The surface that this antibody Fv covered on its target, a DUF3060 domain-containing protein from Pseudomonadaceae, was a patch of short strands and glycine-rich loops. Many side chains there were small or polar, with several acidic groups and a lone isoleucine among them. All structures and outcomes described here were predicted by computer modelling, and none was measured.

Target sequence: MQKLMAMGALCAALATTAQAETLALDGIGNSRDVRCKGQDVAITGNANRFRLSGDCGRVEVHGSDQVVTVGNVANLEVTGGENQIEAERVGSLDVSGADHRITAQVQGDGEQPASVVLYGGSNILTLDLHGPVHLEVNGIGQQVTWRGDDPTVETSGGEHRIQRQ

Starting design: VH: QVQLVQSGAEVKKPGASVKVSCKAFGYTFTEYLIHWVRQAPGQGLEWVGWIVFNNGLTRYAQKFQGRVTMTRDTSISTAYMELSRLRSDDTAVYYCARNTSPIGFYFDSWGQGTMVTVSS VL: DIQMTQSPSSVSASVGDRVTIACQASQYVINLLNWYQQRPGKAPQLLIYAASNLHSGVPSRFSGSGSGTDFTLTINSLQPEDFATYYCQQGLVTPLTFGGGTKLEIK

Backbone model:
């Protein structure tokens, strides 16, 4: 409930002209196809199946047992458990939780390395790395395999398998 | 207010099957998971599986795979759990429970429970 | 599978006491840890979801804390209706698993 403090309305009007819409895809057991044209997308739920084509800004996937395909994504954040995600290209990837299966091409584009941060347990990431990438793997039993360019790697915890294909 | 009402107690012999129903009252739109959880006498809680009410997709605990079938009938807002090849250690109260939250799995409404007794 | 270990298995306390119940997951569960109260002969009822959020209608004397693998349910100023069995449950991955329960009895 956005009780946008009614008294803030004067200032909020200018703020709203600066920002585009965030598309919310909420539910349980839903299936949708969406074409991105630069907007942010927030997916929240369980057992959903979403296909996001085109160029998205920030994409958030929160919940469990979801199957999501995305095209190009500036920033991809995944939280929860047992999500399956395929992304054609990401600029950054943040993953928290357990038993996710994620396939993505990661594009580092110069001034800062693209960031891949993984926290949790038993997640499986299959990456295609292009340009400078920093990979941070935390928790227990994470599996990360990659092809392409070698990342810098930082780890904590144990039982990880982090290796080139 | 959501209410889940389950079918009555069952007494079965080993080798038989039981089908427990769970009917939802008090709301009209039903994007949710129905979980089944059992509790043997004097024991803790054990998750059996879930069904997506909208589309019928299921997930079962490995222990019950091959013996449990969960179904639903959307026209009467009812979920079902059928457990086959019953054994004496299947004696338990079987609960249905609703999960409407999009983040994680938790059970915000519970049926009253159905006692299933398996005895020779 | 993620094992959930609850302690203590039972506790005796008086009305007005403060009680703390611990729950430990064998693996990281973020904050997706839930607490239920089960009174004798009744179905469980949700108390707290996602470690620290009170379910609608739950009295403020109940609180939850923790993240990762270690979680705590606290009951301040026990009331007569609080004598029940309490279960934690991880909600991150299937199979969903419960702690063994903590029976809270009147002294």
């Amino acid at each position: 409930m956005q009780k946008l403090m009614a008294m803030g309305a004067l200032c909020a009007a200018l703020a709203t002209t600066a920002q585009a819409e965030t598309l919310a895809l909420d539910g349980i057991g839903n299936s949708r196809d969406v074409r991105c044209k630069g907007q942010d997308v927030a997916i929240t739920g369980n057992a959903n199946r979403f296909r996001l084509s085109g160029d998205c800004g920030r994409v958030e996937v929160h919940g469990s047992d979801q199957v999501v395909t995305v095209g190009n994504v500036a920033n991809l954040e995944v939280t929860g458990g047992e999500n399956q995600i395929e992304a054609e290209r990401v600029g950054s990837l943040d993953v928290s939780g357990a038993d996710h299966r994620i396939t993505a091409q990661v594009q580092g584009d110069g001034e800062q390395p693209a960031s891949v941060v993984l926290y949790g347990g038993s997640n499986i990431l299959t990456l295609d790395l292009h340009g400078p990438v920093h990979l941070e793997v935390n928790g227990i039993g994470q599996q990360v395999t990659w092809r392409g360019d070698d990342p810098t790697v930082e780890t904590s915890g144990g039982e990880h398998r982090i290796q080139r294909q | 207010q959501v209410q889940l009402v389950q079918s009555g107690a069952e007494v079965k012999k080993p080798g038989a099957s039981v089908k427990v129903s769970c009917k939802a009252f008090g709301y009209t739109f039903t994007e949710y998971l129905i979980h089944w959880v059992r509790q043997a006498p004097g024991q803790g809680l054990e998750w059996v599986g879930w069904i997506v009410f909208n589309n019928g997709l299921t997930r079962y605990a490995q222990k019950f795979q091959g013996r449990v079938t969960m179904t639903r009938d959307t026209s009467i807002s009812t979920a079902y759990m059928e457990l086959s090849r019953l054994r004496s250690d299947d004696t338990a109260v079987y609960y249905c429970a609703r999960n409407t939250s999009p983040i994680g799995f938790y059970f915000d409404s519970w049926g009253q429970g159905t006692m299933v007794t398996v005895s020779s | 599978d993620i094992q959930m270990t609850q302690s203590p298995s039972s506790v005796s306390a008086s009305v007005g006491d403060r009680v703390t119940i611990a729950c430990q997951a064998s693996q990281y569960v973020i904050n997706l840890l839930n607490w239920y109260q089960q009174r004798p002969g009744k179905a469980p009822q949700l108390l707290i979801y996602a470690a620290s959020n009170l379910h609608s209608g739950v009295p403020s004397r109940f609180s939850g804390s923790g993240s990762g693998t270690d979680f705590t349910l606290t009951i301040n100023s026990l009331q007569p209706e609080d004598f029940a069995t309490y279960y934690c449950q991880q909600g991150l991955v299937t199979p969903l698993t419960f702690g063994g329960g903590t029976k809270l009895e009147i002294k």

Binder residues carry the prefix VH or VL, and residues without one belong to the target. Numbering runs sequentially along each chain and follows no antibody scheme.

At the start, the first and second VH loops lay against I28, G29 and N30, with VH W50 and VH R59 reaching D65. CDR-H3 covered T44, G45, N46 and S64, while VL spread over the loops around G80, E82, A98 and G120. Each round tested one mutation on the current lead, meaning the best design up to that point.

Round 1 tested VL N53->S in CDR-L2, where the asparagine had no lasting contact with the target. The predicted stability of the complex hardly moved, and the starting design remained the current lead. Serine made no lasting contact either, so the position probably lay too far from the interface for this exchange to matter.

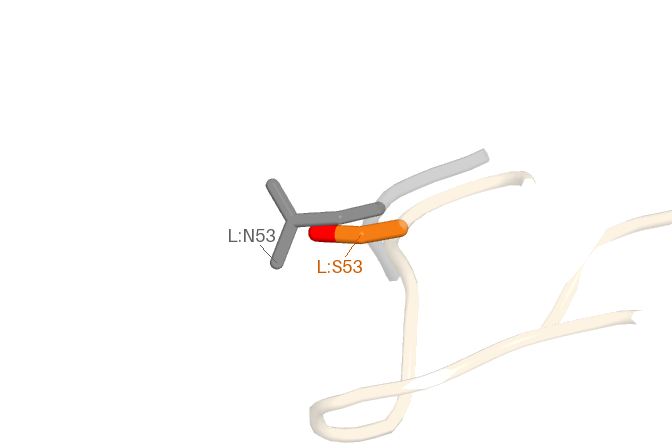
VL N53->S is shown with the old side chain in gray and the new one in orange; target residues, blue in close-ups, are too distant to appear here. Each close-up shows one of several predicted models, with close polar atoms joined by dashes; the discussion ignores those that don't recur across predictions.

Round 2 brought VH F105->L to CDR-H3, replacing a ring that rested against N46 and S64. This was predicted to stabilize the complex greatly, and the variant became the current lead. Leucine touched the same residues, so the contacts alone did not explain the gain. A smaller, more flexible hydrophobic side chain may have fitted this polar spot with less strain.

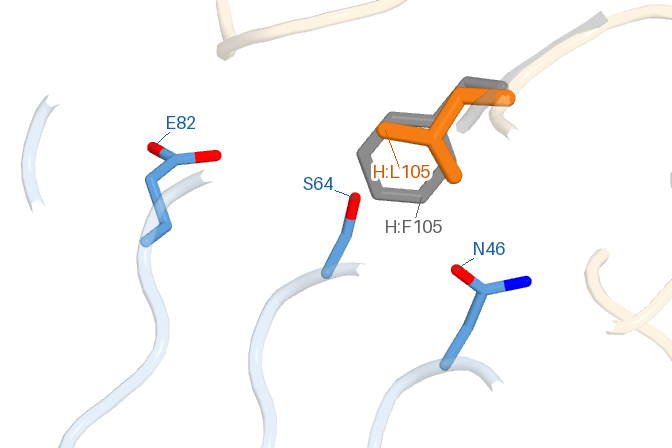
VH F105->L is shown with target residues N46, S64 and E82.

In round 3, VL V93->Y changed a CDR-L3 valine that nestled against E82, A98 and D99. The mutation was predicted to destabilize the complex severely and was dropped. The variant could not be placed reliably on the target, leaving no new contacts to interpret. One possibility was that the site favored a compact nonpolar group.

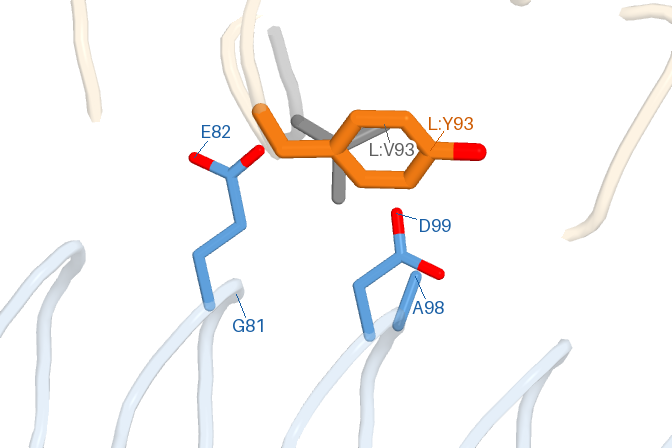
VL V93->Y is shown with target residues G81, E82, A98 and D99.

Round 4 tried VH N99->S in CDR-H3, where asparagine only grazed I28 and N46. Serine was predicted to destabilize the complex, so the current lead stood. It brushed only I28, and VH L105 lost its contact with S64, although VL L92 and VL V93 both gained contact with G81. These shifts suggested that the asparagine helped to shape its loop.

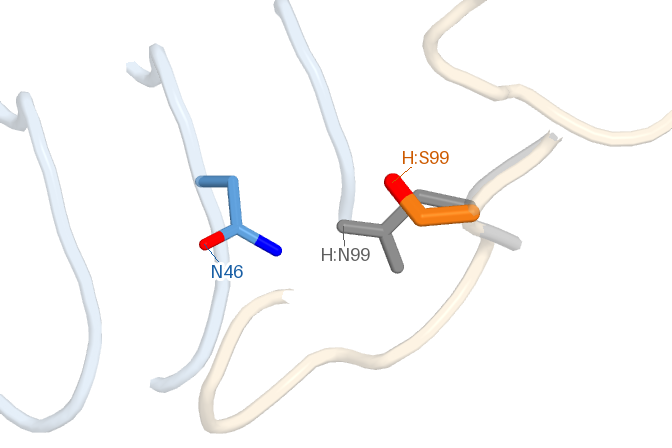
VH N99->S is shown beside target residue N46.

Round 5 introduced VH P102->L, at a CDR-H3 proline that leaned on T44 and shared a backbone hydrogen bond with G45. The change was predicted to stabilize the complex and joined VH F105->L in the current lead. Leucine kept those interactions and also lay across D26, G27, I28 and G45, while neighboring VH I103 gained contact with T44. The longer side chain probably helped by covering surface that the glycines left open, next to the nonpolar I28.

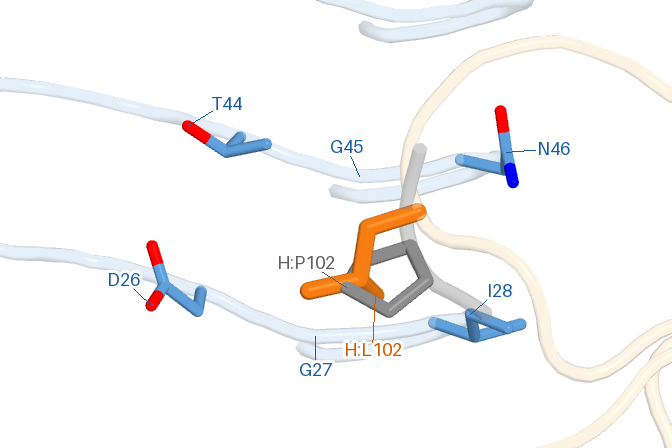
VH P102->L is shown with target residues D26, G27, I28, T44, G45 and N46.

Round 6 examined VH L105->I, replacing the leucine that now rested on S64. A large destabilization was predicted, and leucine stayed. Isoleucine only skimmed S64. The two side chains are isomers, but isoleucine branches closer to the backbone. Taken with the earlier phenylalanine, this implied that shape mattered here beyond hydrophobicity alone.

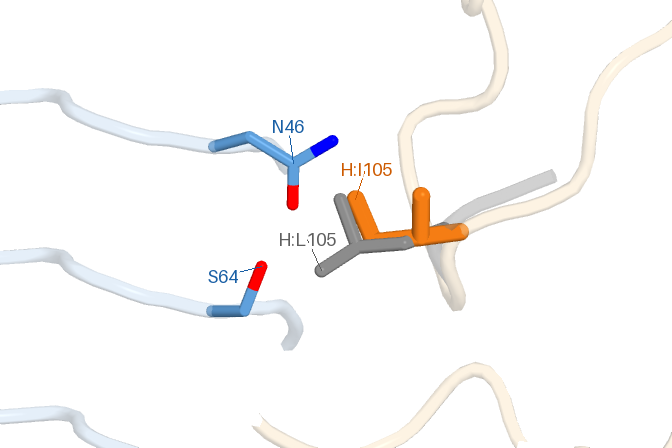
VH L105->I is shown with target residues N46 and S64.

In round 7, VL T94->K replaced a CDR-L3 threonine that hydrogen-bonded to E82 through both backbone and side chain. The complex was predicted to be about as stable as before, and the current lead was kept. Lysine preserved the backbone bond, lay against E82 and formed salt bridges with D65 and E82. The cost of stripping water from the charges and ordering a long side chain may have cancelled the benefit, especially as VH R59 already paired with both acids.

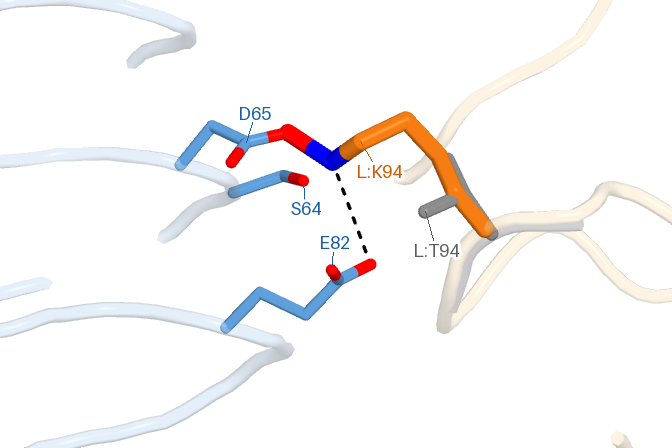
VL T94->K is shown with target residues S64, D65 and E82.

Round 8 tested VL T94->S on the same threonine, with its hydrogen bonds to E82. Predicted stability was essentially unchanged, and threonine was retained. Serine reproduced both the backbone and side-chain bonds, which suggested that the methyl group of threonine contributed little.

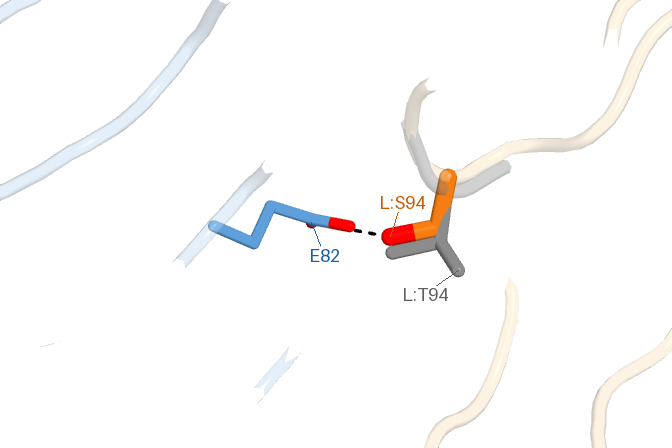
VL T94->S is shown beside target residue E82.

Round 9 turned to VL L92->F in CDR-L3, where leucine lay over G80, G97 and A98. Phenylalanine was predicted to destabilize the complex sharply and was not adopted. No dependable bound arrangement emerged for the variant. Because a glycine-rich surface is mostly backbone, a rigid ring may have been unable to follow its contour as leucine did.

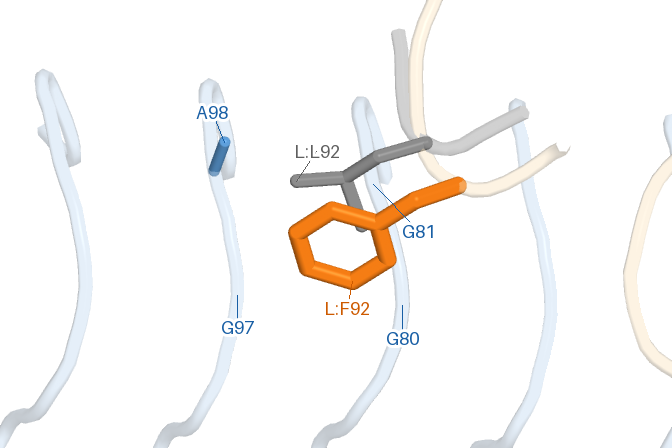
VL L92->F is shown with target residues G80, G81, G97 and A98.

Round 10 applied VL V93->Y to the current lead, which now included VH L102 and still had its valine against E82, A98 and D99. As in round 3, the mutation was predicted to destabilize the complex greatly, and it was discarded. This time tyrosine kept the valine's partners and added a hydrogen bond to D99, while VL L92 gained contact with G81 and a backbone bond to S64. However, VH W50 parted from D65, VH L105 left S64, and VL T94 lost its backbone bond to E82. Accommodating the ring apparently disturbed both chains, outweighing the local gains.

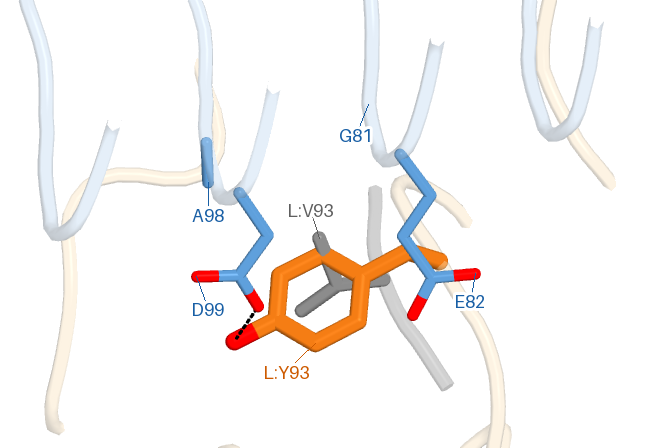
VL V93->Y is shown among target residues G81, E82, A98 and D99.

Round 11 moved to CDR-H1 with VH E31->F, at a glutamate that by then only brushed G27, I28 and N30. The prediction was a strong destabilization, so glutamate remained. Phenylalanine made only glancing contact with I28 and N30, a difference too small to explain the result. A charged group may simply have suited this edge of the interface better than a poorly buried ring.

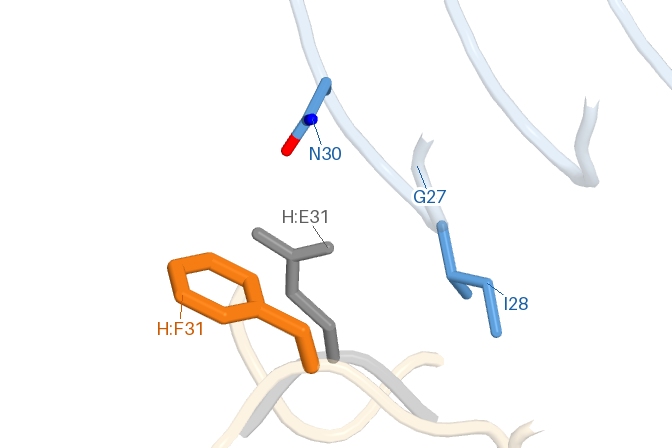
VH E31->F is shown with target residues G27, I28 and N30.

In round 12, VH N54->H altered a CDR-H2 asparagine that hydrogen-bonded to the backbone of I28. It was predicted neither to stabilize nor to destabilize the complex appreciably, and the current lead was unchanged. Histidine bonded to the backbones of I28 and G29 and also rested on G29. Either polar side chain seemed able to serve this stretch of backbone.

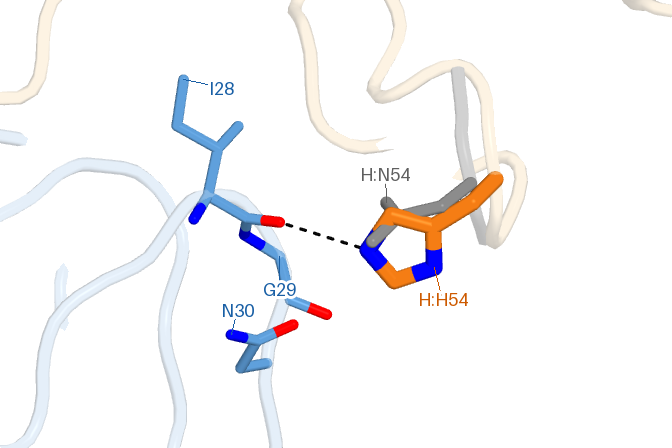
VH N54->H is shown with target residues I28, G29 and N30.

Round 13 made the mutation VH N99->P, where the asparagine lightly touched I28. Proline was predicted to destabilize the complex heavily and was set aside. The variant's position on the target was too uncertain to assign contacts. Proline restricts the backbone and lacks an amide hydrogen, so this result, like that for serine, was consistent with asparagine supporting the conformation of CDR-H3.

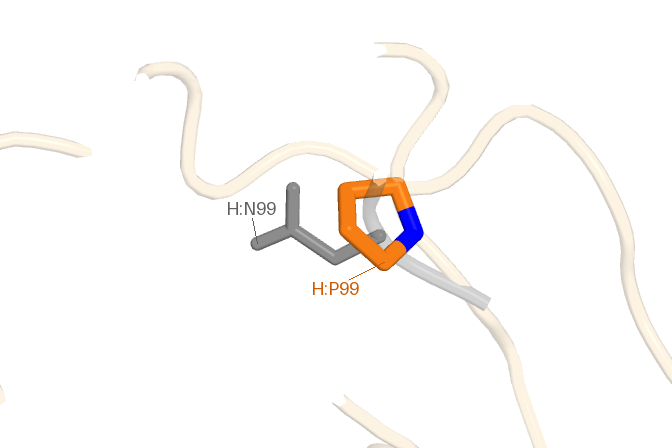
VH N99->P is shown laid onto the earlier design's pose, with no target residue near enough to draw.

Round 14 put VL V93->R in place of the valine beside E82, A98 and D99. Arginine was predicted to destabilize the complex by a wide margin, and valine was kept. No trustworthy binding geometry was obtained. The nearby acids offered complementary charge, but arginine, like tyrosine, was probably too large for the site.

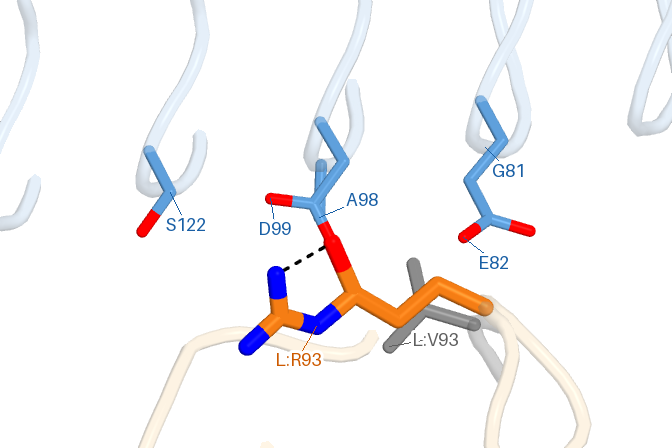
VL V93->R is shown with target residues G81, E82, A98, D99 and S122.

In round 15, VL L92->S exchanged the leucine covering G80, G97 and A98. A major destabilization was predicted, leaving the current lead in place. Serine made only faint contact with S64, G80, G81 and A98. Since both a small polar residue and a larger aromatic one had fared poorly, the site appeared to favor the size and aliphatic character of leucine.

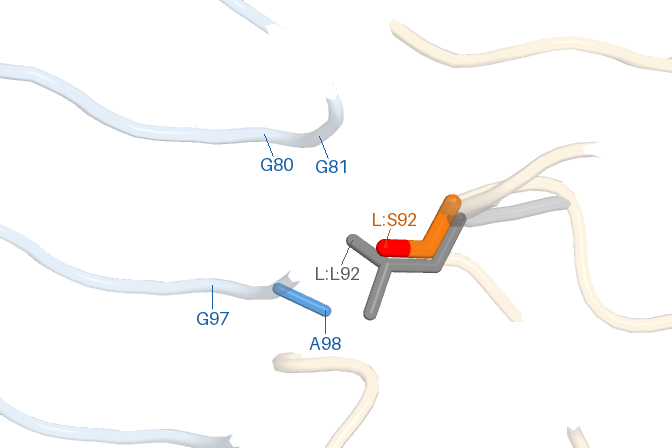
VL L92->S is shown with target residues G80, G81, G97 and A98.

Round 16 tested VH S101->Y in CDR-H3, where the serine's backbone hydrogen-bonded to N46. The mutation was predicted to destabilize the complex and was not carried forward. Tyrosine lay on D26, G27 and I28, but the bond to N46 disappeared, as did the backbone bond between VH L102 and G45. The ring may have competed for surface that VH L102 already covered, displacing the loop.

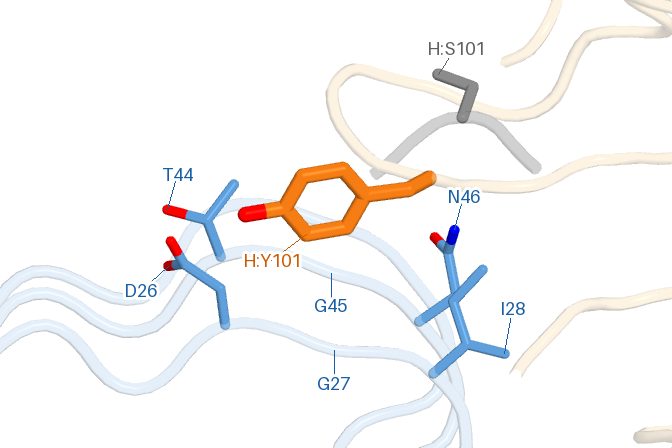
VH S101->Y is shown with target residues D26, G27, I28, T44, G45 and N46.

Round 17 tried VL V93->N at the valine that contacted E82, A98 and D99. It was predicted to destabilize the complex greatly, and the current lead held. Asparagine stayed against E82 and hydrogen-bonded to D99, but lost the close packing with A98 and D99. Bulk alone therefore seemed insufficient to explain this position, and the nonpolar, branched shape of valine probably mattered too.

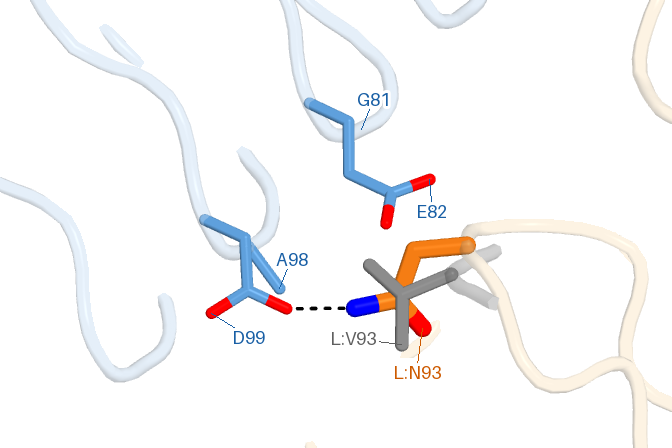
VL V93->N is shown with target residues G81, E82, A98 and D99.

The best design overall was the one reached in round 5, carrying VH F105->L and VH P102->L. Together these mutations were predicted to stabilize the complex greatly relative to the start, and the interface was modelled with confidence.

Final design: VH: QVQLVQSGAEVKKPGASVKVSCKAFGYTFTEYLIHWVRQAPGQGLEWVGWIVFNNGLTRYAQKFQGRVTMTRDTSISTAYMELSRLRSDDTAVYYCARNTSLIGLYFDSWGQGTMVTVSS VL: DIQMTQSPSSVSASVGDRVTIACQASQYVINLLNWYQQRPGKAPQLLIYAASNLHSGVPSRFSGSGSGTDFTLTINSLQPEDFATYYCQQGLVTPLTFGGGTKLEIK

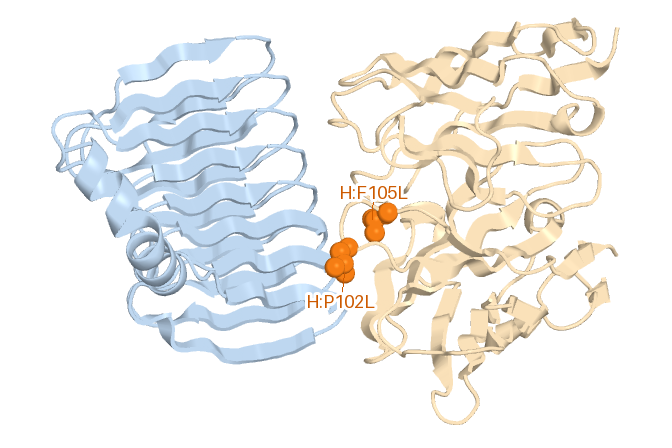
The whole final complex is shown with the target in pale blue, the binder in pale orange, and the side chains from VH F105->L and VH P102->L as orange spheres.

For this target, the predictions favored closely fitting aliphatic side chains over a glycine-rich surface. In CDR-H3, that meant VH L102 across D26 to I28, T44 and G45, with VH I103 on T44 and H62 and VH L105 on S64. In CDR-L3, it meant VL L92 over G80, G97 and A98, and the compact VL V93 against E82, A98 and D99.

Hydrogen bonds framed this packing, from the backbones of VH S101 and VH L102 to N46 and G45, from VH N54 to I28, and from VL T94 to E82. VH N54 tolerated histidine, and VL T94 tolerated serine or lysine, without predicted gain. Other contacts persisted but were never tested, including VH L33 on I28, VH W50 on D65 and the salt bridges of VH R59 with D65 and E82.

The predictions disfavored aromatic rings at VH positions 31, 101 and 105 and VL positions 92 and 93, as well as the polar or charged replacements tried at those two VL sites. They also disfavored isoleucine in place of VH L105, and serine or proline in place of VH N99. Added contact was favored where it covered open surface while leaving the existing backbone hydrogen bonds intact.